Q: How can a small helical binder grip a site where oily side chains lie among lysines, arginines and exposed backbone? The target is BolA-like protein 3 from Cucujiformia, possibly just one domain of it.

Target: MTTIFRSFLTKLRQATIPTNYTKGILGKKLYCQQSPVTEEQISSILKQKYPLATNITVEDVSGGCGAMFNIFIETNDFKGLTVVKQHRNVYETLKEQIKNIHGLHVETRIPK

Starting binder: SLEEREERYREALREIADRLMDYLDESEADEDDPEIVREAMQGLGAAQRIREFLLWLAVVPGSEEAERLLEEFEEMMEAFQ

This is the structural model for those sequences.
């Protein structure tokens, strides 16, 4: 059991990406990096993906910069899926949007 | 950039792993104790952060390593419920 936890942590520590060639950091901005992503845009996409959802809530928690969002989705479409797979479904649906944001927090629920 | 964000997520994952390993080493507690694992994960908000960072890496750049780590993470969290 502990070998599982330490083994996972070792792999996590050793994780490297096979990244494409990357350049050094060029220029830093001293202000909020405005994102084109909005609550309305995300909500529209999720409503199209989950038309029978009982609850979809999207909140920009970055003070209107479009950099950080909290998302809550309650839908039967998640039935039979683990939490990771439910969240993956949401991340894949929003793949293009999350390229332009700093962070995304997702909560999912299956209606009773 | 996407490359810089990807690098920062991987660095954050390494930092989380390092801090959790330090916690286990400093506690000298029985590593088979599920309560110790749960405390470490809760005390750092680590479970949610690990899931979120790995999901981004699996979905956006399509990291196969992140996919495998997500599967291991899910199995591990289930074992320590």
């Amino acid at each position: 059991m502990t070998t599982i936890f330490r083994s996972f942590l070792t792999k996590l520590r050793q994780a490297t990406i096979p990244t494409n060639y990357t350049k050094g950091i060029l220029g830093k901005k001293l202000y909020c990096q405005q994102s084109p992503v909005t609550e309305e845009q995300i909500s529209s996409i999720l409503k199209q993906k989950y038309p029978l959802a009982t609850n979809i809530t999207v909140e920009d928690v970055s003070g209107g910069c479009g950099a950080m969002f909290n998302i809550f989705i309650e839908t039967n479409d998640f039935k039979g899926l683990t939490v990771v797979k439910q969240h993956r479904n949401v991340y894949e649906t929003l793949k293009e949007q999350i390229k332009n944001i700093h962070g995304l927090h997702v909560e999912t629920r299956i209606p009773k | 950039s996407l490359e810089e964000r990807e690098e920062r997520y991987r660095e954050a994952l390494r930092e989380i792993a390092d801090r959790l390993m330090d916690y286990l080493d400093e506690s000298e507690a029985d590593e088979d104790d599920p309560e110790i694992v749960r405390e470490a994960m809760q005390g750092l908000g680590a479970a949610q952060r690990i899931r979120e960072f790995l999901l981004w890496l699996a979905v956006v750049p399509g990291s196969e390593e992140a996919e495998r780590l997500l599967e291991e993470f899910e199995e591990m969290m289930e074992a320590f419920q």

A: It has to cover the oily patches while giving any buried polar group a partner. Every structure here is computed, and every binding outcome is inferred from those structures, not measured. Each mutant is compared with the parent, the best design so far.

Q: Take R14L, R51Q and E67Y together. Binder R14, in helix 1, grazes target R13; R51, in helix 3, lies against target V83, V84 and H87; and E67, in helix 4, forms a salt bridge with target R88. What happens?

A: The mutant is predicted to bind worse and is dropped. It cannot be placed reliably on the target, so its contacts are unknown. Losing the salt bridge or arginine's long reach could matter, but no single mutation can be blamed.

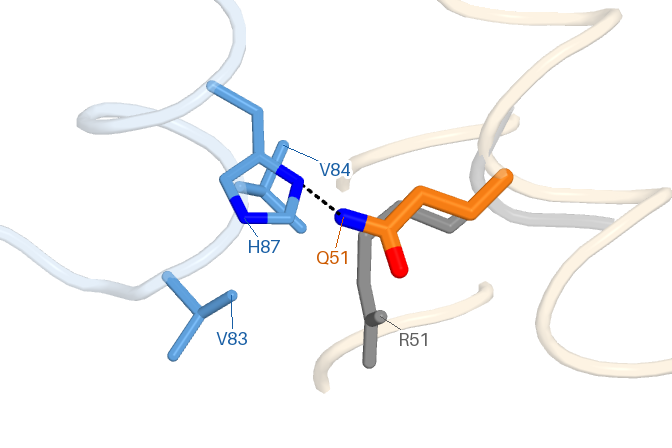
Binder R51Q beside target V83, V84 and H87, with the old side chain gray, the new one orange and target residues blue. The close-ups each come from a single predicted structure, whose polar contacts are dashed; the discussion ignores those that don't recur across predictions.

Q: What about V37F with L70Y? Binder V37, in helix 2, touches target F5, while L70, in helix 4, brushes target V84.

A: Predicted affinity decreases, and the parent stays. No dependable binding arrangement emerges. Both mutations introduce bulky rings, and either might crowd the interface or the binder's own core.

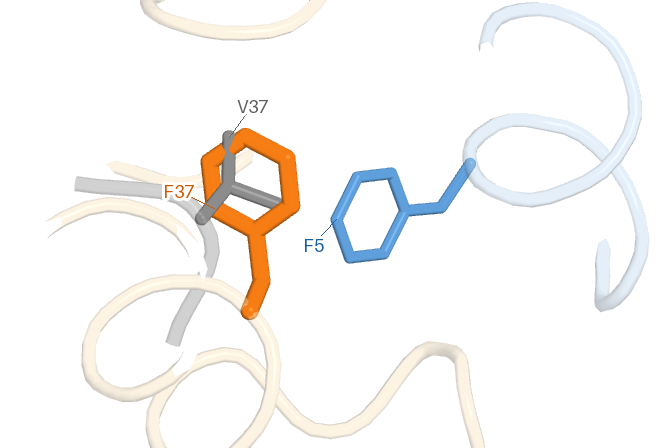
Binder V37F near target F5.

Q: Suppose R14Q is paired with W56Y. Binder R14 has only its glancing contact with target R13, and W56, in helix 3, rests on target I98 and hydrogen-bonds to its backbone.

A: This is a better predicted binder and becomes the parent. Q14 meets target T16, and Y56 still covers target I98, without the hydrogen bond. Binder R5 also gains a hydrogen bond to the backbone of target H102. Removing a positive charge near target R13 may help, though the two mutations are not separated.

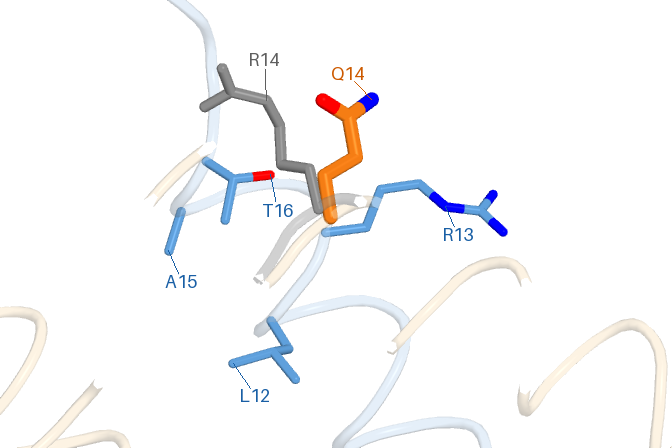
Binder R14Q among target L12, R13, A15 and T16.

Q: Binder V60, in helix 3, sits against target I98. How does V60W fare?

A: It is predicted to bind far worse and is set aside. With no trustworthy model of the complex, the reason is a guess: tryptophan may be too large for the space valine fills.

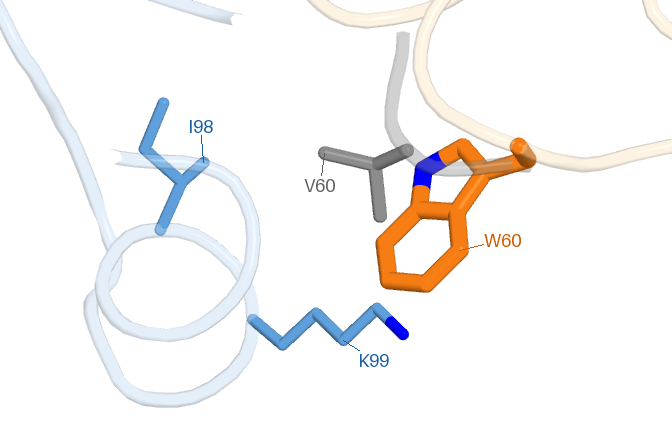
Binder V60W, laid onto the parent's pose, by target I98 and K99.

Q: In helix 1, binder R10 touches target T16 and hydrogen-bonds to the backbone of target A15. What does R10F do?

A: Predicted affinity increases, so F10 is carried forward. The ring spreads over target A15, T16 and I17, and its broad nonpolar face probably repays the lost hydrogen bond. Elsewhere, binder E74 gains a salt bridge with target K85.

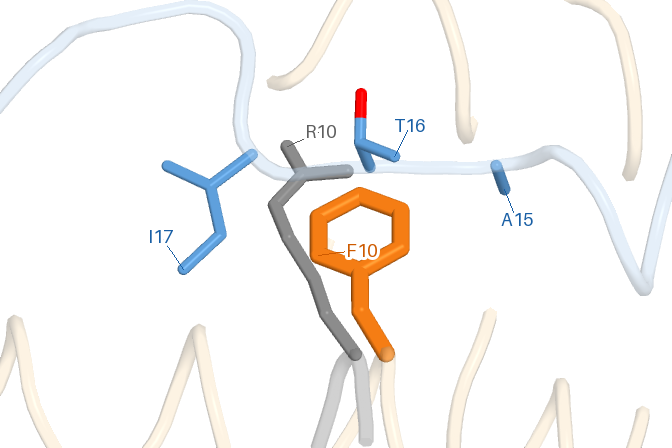
Binder R10F against target A15, T16 and I17.

Q: Consider R5Y, V37M and F80V. Binder R5, in helix 1, hydrogen-bonds to the backbone of target I98, I101 and H102. V37 touches target F5, and F80, in helix 4, touches target I4.

A: The combination is a far poorer predicted binder and is not kept. Y5 lies against target I101 and H102 without those hydrogen bonds, M37 reaches target F5 and L9, and V80 meets target F5. The salt bridge to target K85 disappears too. Arginine can donate to several backbone carbonyls at once, so its loss is a plausible cause, though not an isolated one.

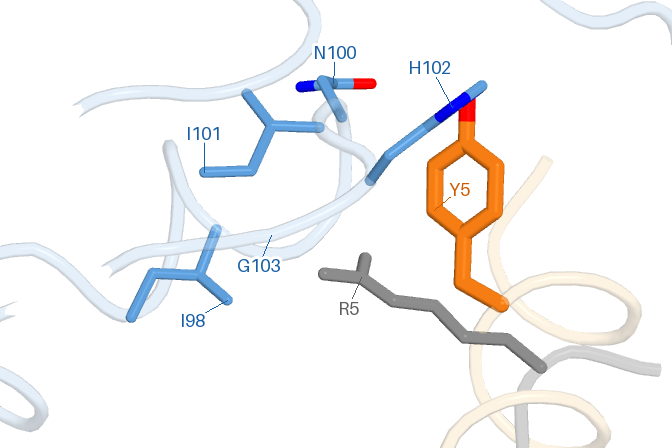
Binder R5Y near target I98, N100, I101, H102 and G103.

Q: Binder E74, in helix 4, hydrogen-bonds to target T82, touches target V84 and pairs with target K85. What comes of shortening it with E74D?

A: The mutant is predicted to bind better and takes over as parent. D74 keeps the hydrogen bond, the salt bridge and the contact with target V84. The contacts hardly explain the gain; perhaps a shorter acid gives up less flexibility on binding.

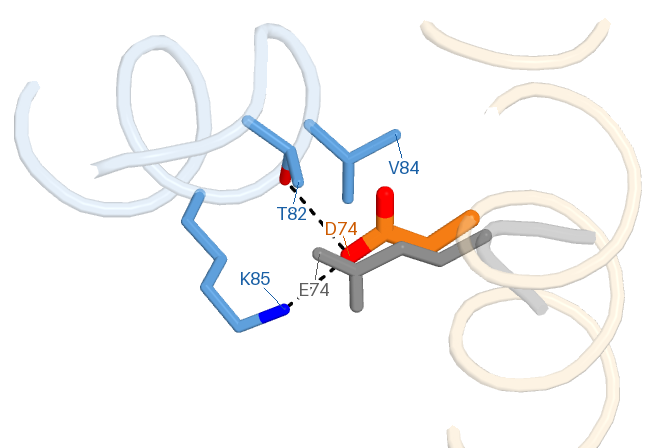
Binder E74D with target T82, V84 and K85.

Q: And F10A, where the binder's ring covers target A15, T16 and I17?

A: Predicted affinity decreases sharply, and F10 stays. The mutant has no reliable placement. A methyl group presumably leaves most of that loop uncovered.

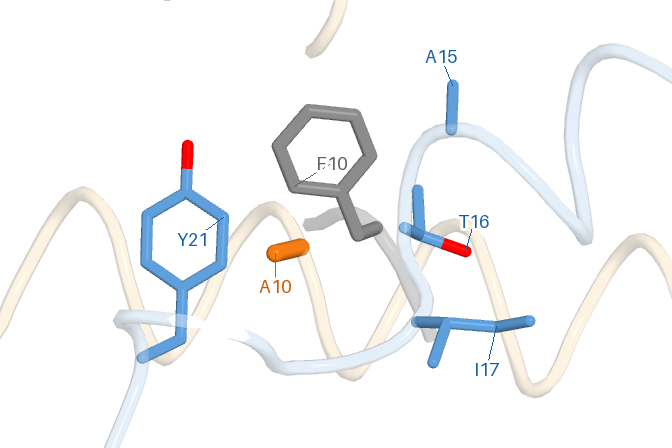
Binder F10A near target A15, T16, I17 and Y21.

Q: Binder L55, in helix 3, nestles against target H87, R88 and Y91. What is the result of L55N?

A: It is predicted to bind much worse, so leucine remains. N55 touches the same residues, which suggests that chemistry matters more than proximity. An amide likely pays for shedding water where leucine sits comfortably against rings and the stalk of an arginine.

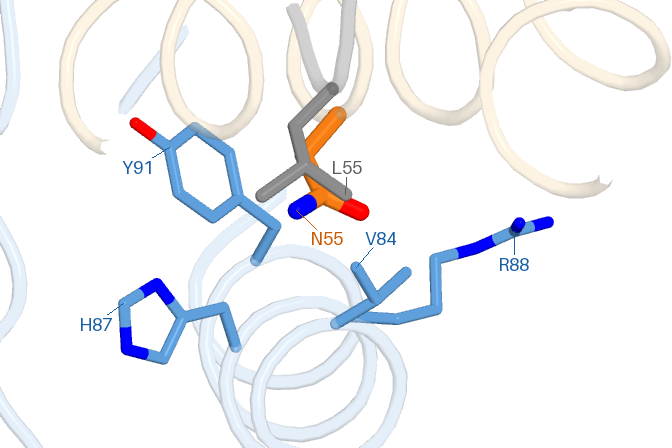
Binder L55N among target V84, H87, R88 and Y91.

Q: How about E7A with E31D? Binder E7, in helix 1, touches target I17. E31, in a loop, touches target T3 and forms a salt bridge with target R6.

A: Predicted affinity is about the same, and the parent is retained. A7 still meets target I17, and D31 preserves both interactions, which may be why little changes.

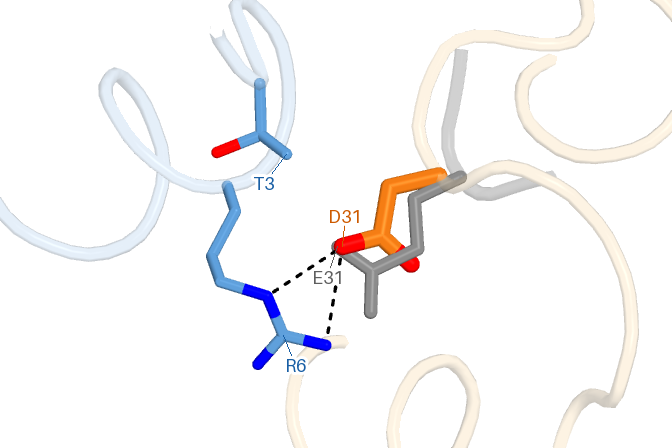
Binder E31D with target T3 and R6.

Q: Now E7A comes with F10V. Binder E7 touches target I17, and F10 spans target A15, T16 and I17.

A: This mutant is a much poorer predicted binder and is discarded. A7 has no lasting contact, V10 reaches only target I17, and binder D74 loses its salt bridge. F10V is the likelier cause, since E7A appears tolerated alongside E31D.

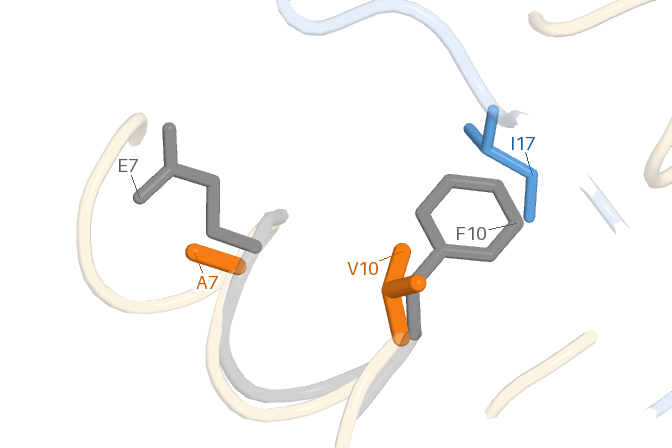
Binder F10V and E7A by target I17, with the old binder laid onto the new pose.

Q: What follows from D74F? Binder D74 hydrogen-bonds to target T82, touches target V84 and pairs with target K85.

A: Predicted affinity decreases greatly, so D74 stays. F74 keeps only the contact with target V84. A phenyl ring can replace neither polar interaction, which suggests that this spot needs the acid that both glutamate and aspartate supply.

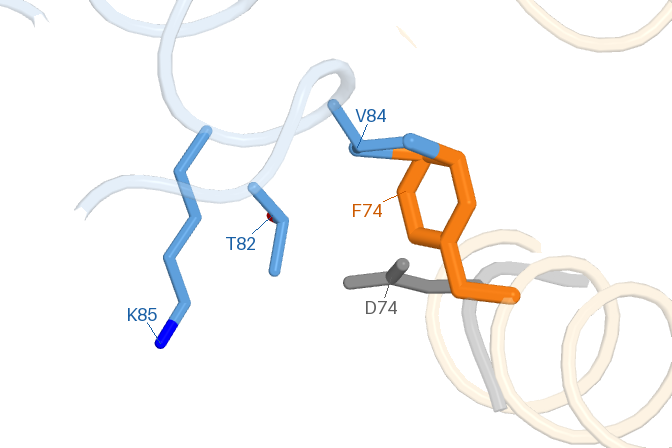
Binder D74F beside target T82, V84 and K85.

Q: Binder V60 lies against target I98 and K99 in this parent. What about V60D?

A: The mutant is predicted to bind far worse and is not adopted. Its position on the target is uncertain. Despite the nearby lysine, burying a charge against isoleucine is probably costly. Together with V60W, this points to a compact nonpolar side chain.

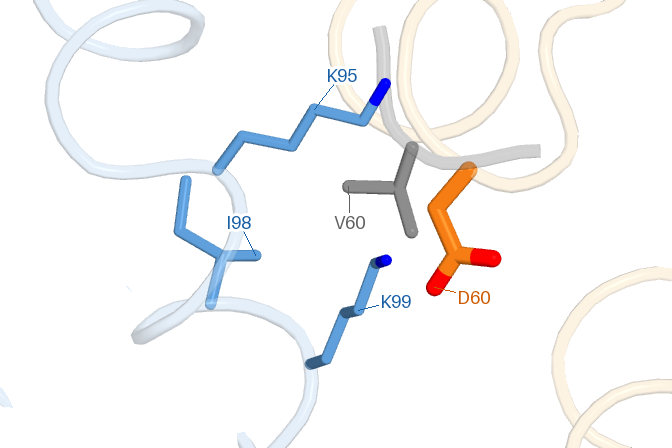
Binder V60D, laid onto the parent's pose, near target K95, I98 and K99.

Q: Take E7A, E11R and M21L, all in helix 1. Binder E7 touches target I17, E11 has no consistent partner, and M21 lies along target R6, L9, T10 and R13.

A: The result is a better predicted binder, and all three pass into the parent. A7 skims target I17 and Y21, R11 reaches target I17, and L21 keeps target R6, L9 and R13. Binder E6 and F10 now meet target P18. A closer fit along this loop may contribute, but credit cannot be assigned to one mutation.

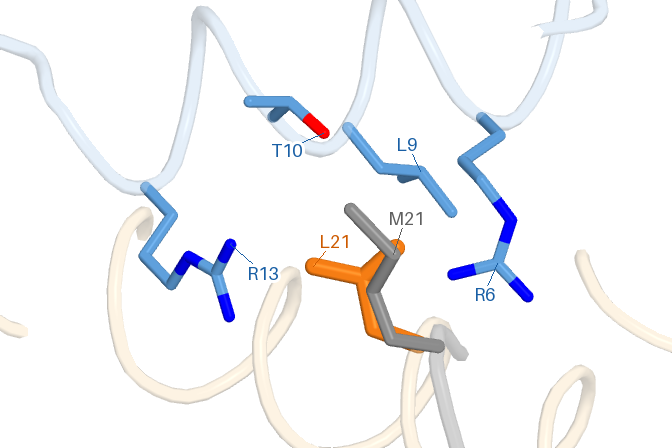
Binder M21L with target R6, L9, T10 and R13.

Q: Binder R11 now leans on target I17. What does R11Y do?

A: Predicted binding is essentially unchanged, and R11 remains. Y11 touches the same isoleucine, so the contact apparently does not need a positive charge.

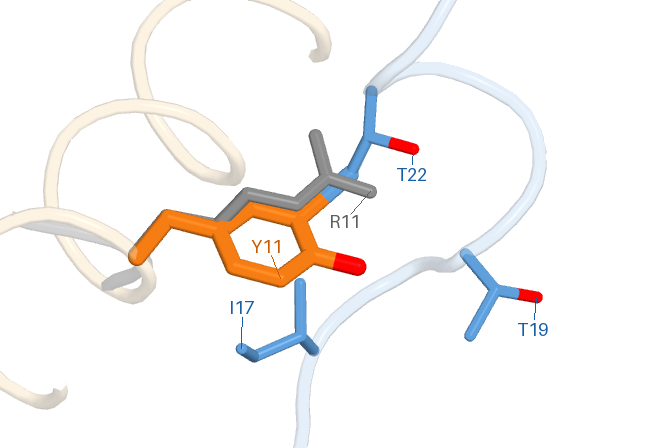
Binder R11Y near target I17, T19 and T22.

Q: What of E31D alone, where the binder's glutamate touches target T3 and pairs with target R6?

A: The mutant is predicted to bind about as well, and the parent stands. D31 keeps both interactions, so either acid seems to serve, perhaps because the loop can adjust.

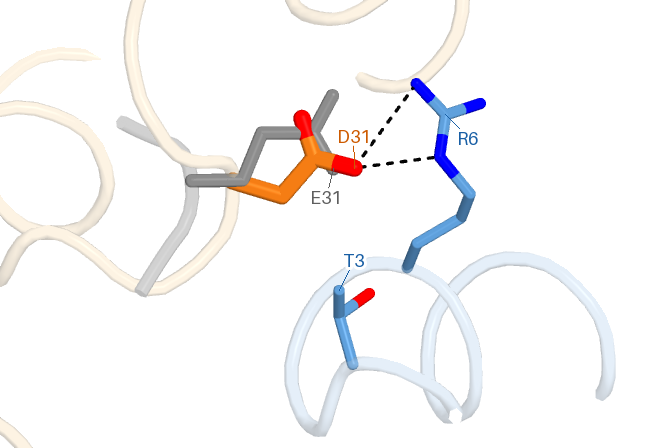
Binder E31D beside target T3 and R6.

Q: And F10V alone? Here binder F10 rests on target A15 and P18.

A: Predicted affinity decreases steeply, and F10 is kept. V10 touches only target I17, while binder E6 loses target P18 and D74 loses its salt bridge to target K85. Like alanine, valine seems too small to span this loop, so being nonpolar is not enough.

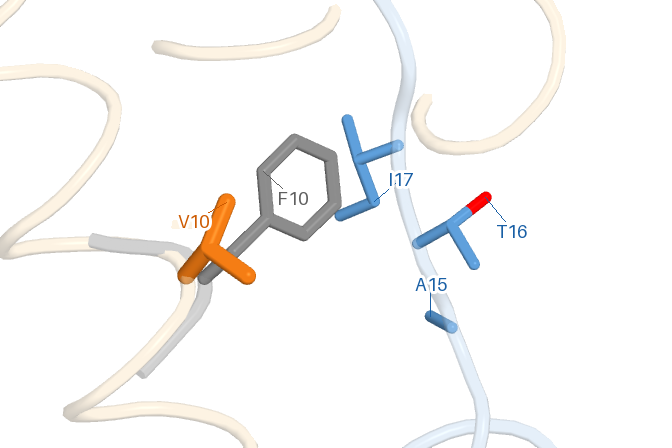
Binder F10V near target A15, T16 and I17, with the old binder laid onto the new pose.

Q: Which design is best overall?

A: The one carrying E7A, R10F, E11R, R14Q, M21L, W56Y and E74D. It is predicted to bind far better than the start, with a confidently modelled interface.

Final binder: SLEEREARYFRALQEIADRLLDYLDESEADEDDPEIVREAMQGLGAAQRIREFLLYLAVVPGSEEAERLLEEFDEMMEAFQ

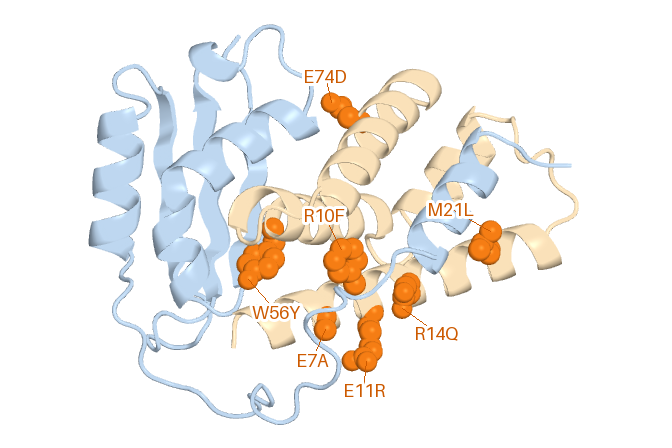
The whole final complex, with the target pale blue, the binder pale orange and side chains that differ from the start as orange spheres.

Q: What does this target want from a binder?

A: The predictions favor a large aromatic side chain at binder position 10, over the target loop from A15 to P18. They favor leucine at 55, against target H87, R88 and Y91, and a compact nonpolar residue at 60, by target I98. Position 74 calls for an acid, preferably aspartate, facing target T82 and K85. Either acid suits position 31, opposite target R6, and arginine or tyrosine suits 11.

With less direct support, the models favor keeping binder R5 on the target backbone around I98 to H102, E67 opposite target R88, and nonpolar cover over target F5, F8, L9 and L12. They argue against small residues at binder position 10, an amide at 55, bulk or negative charge at 60, and an oily ring in place of the acid at 74.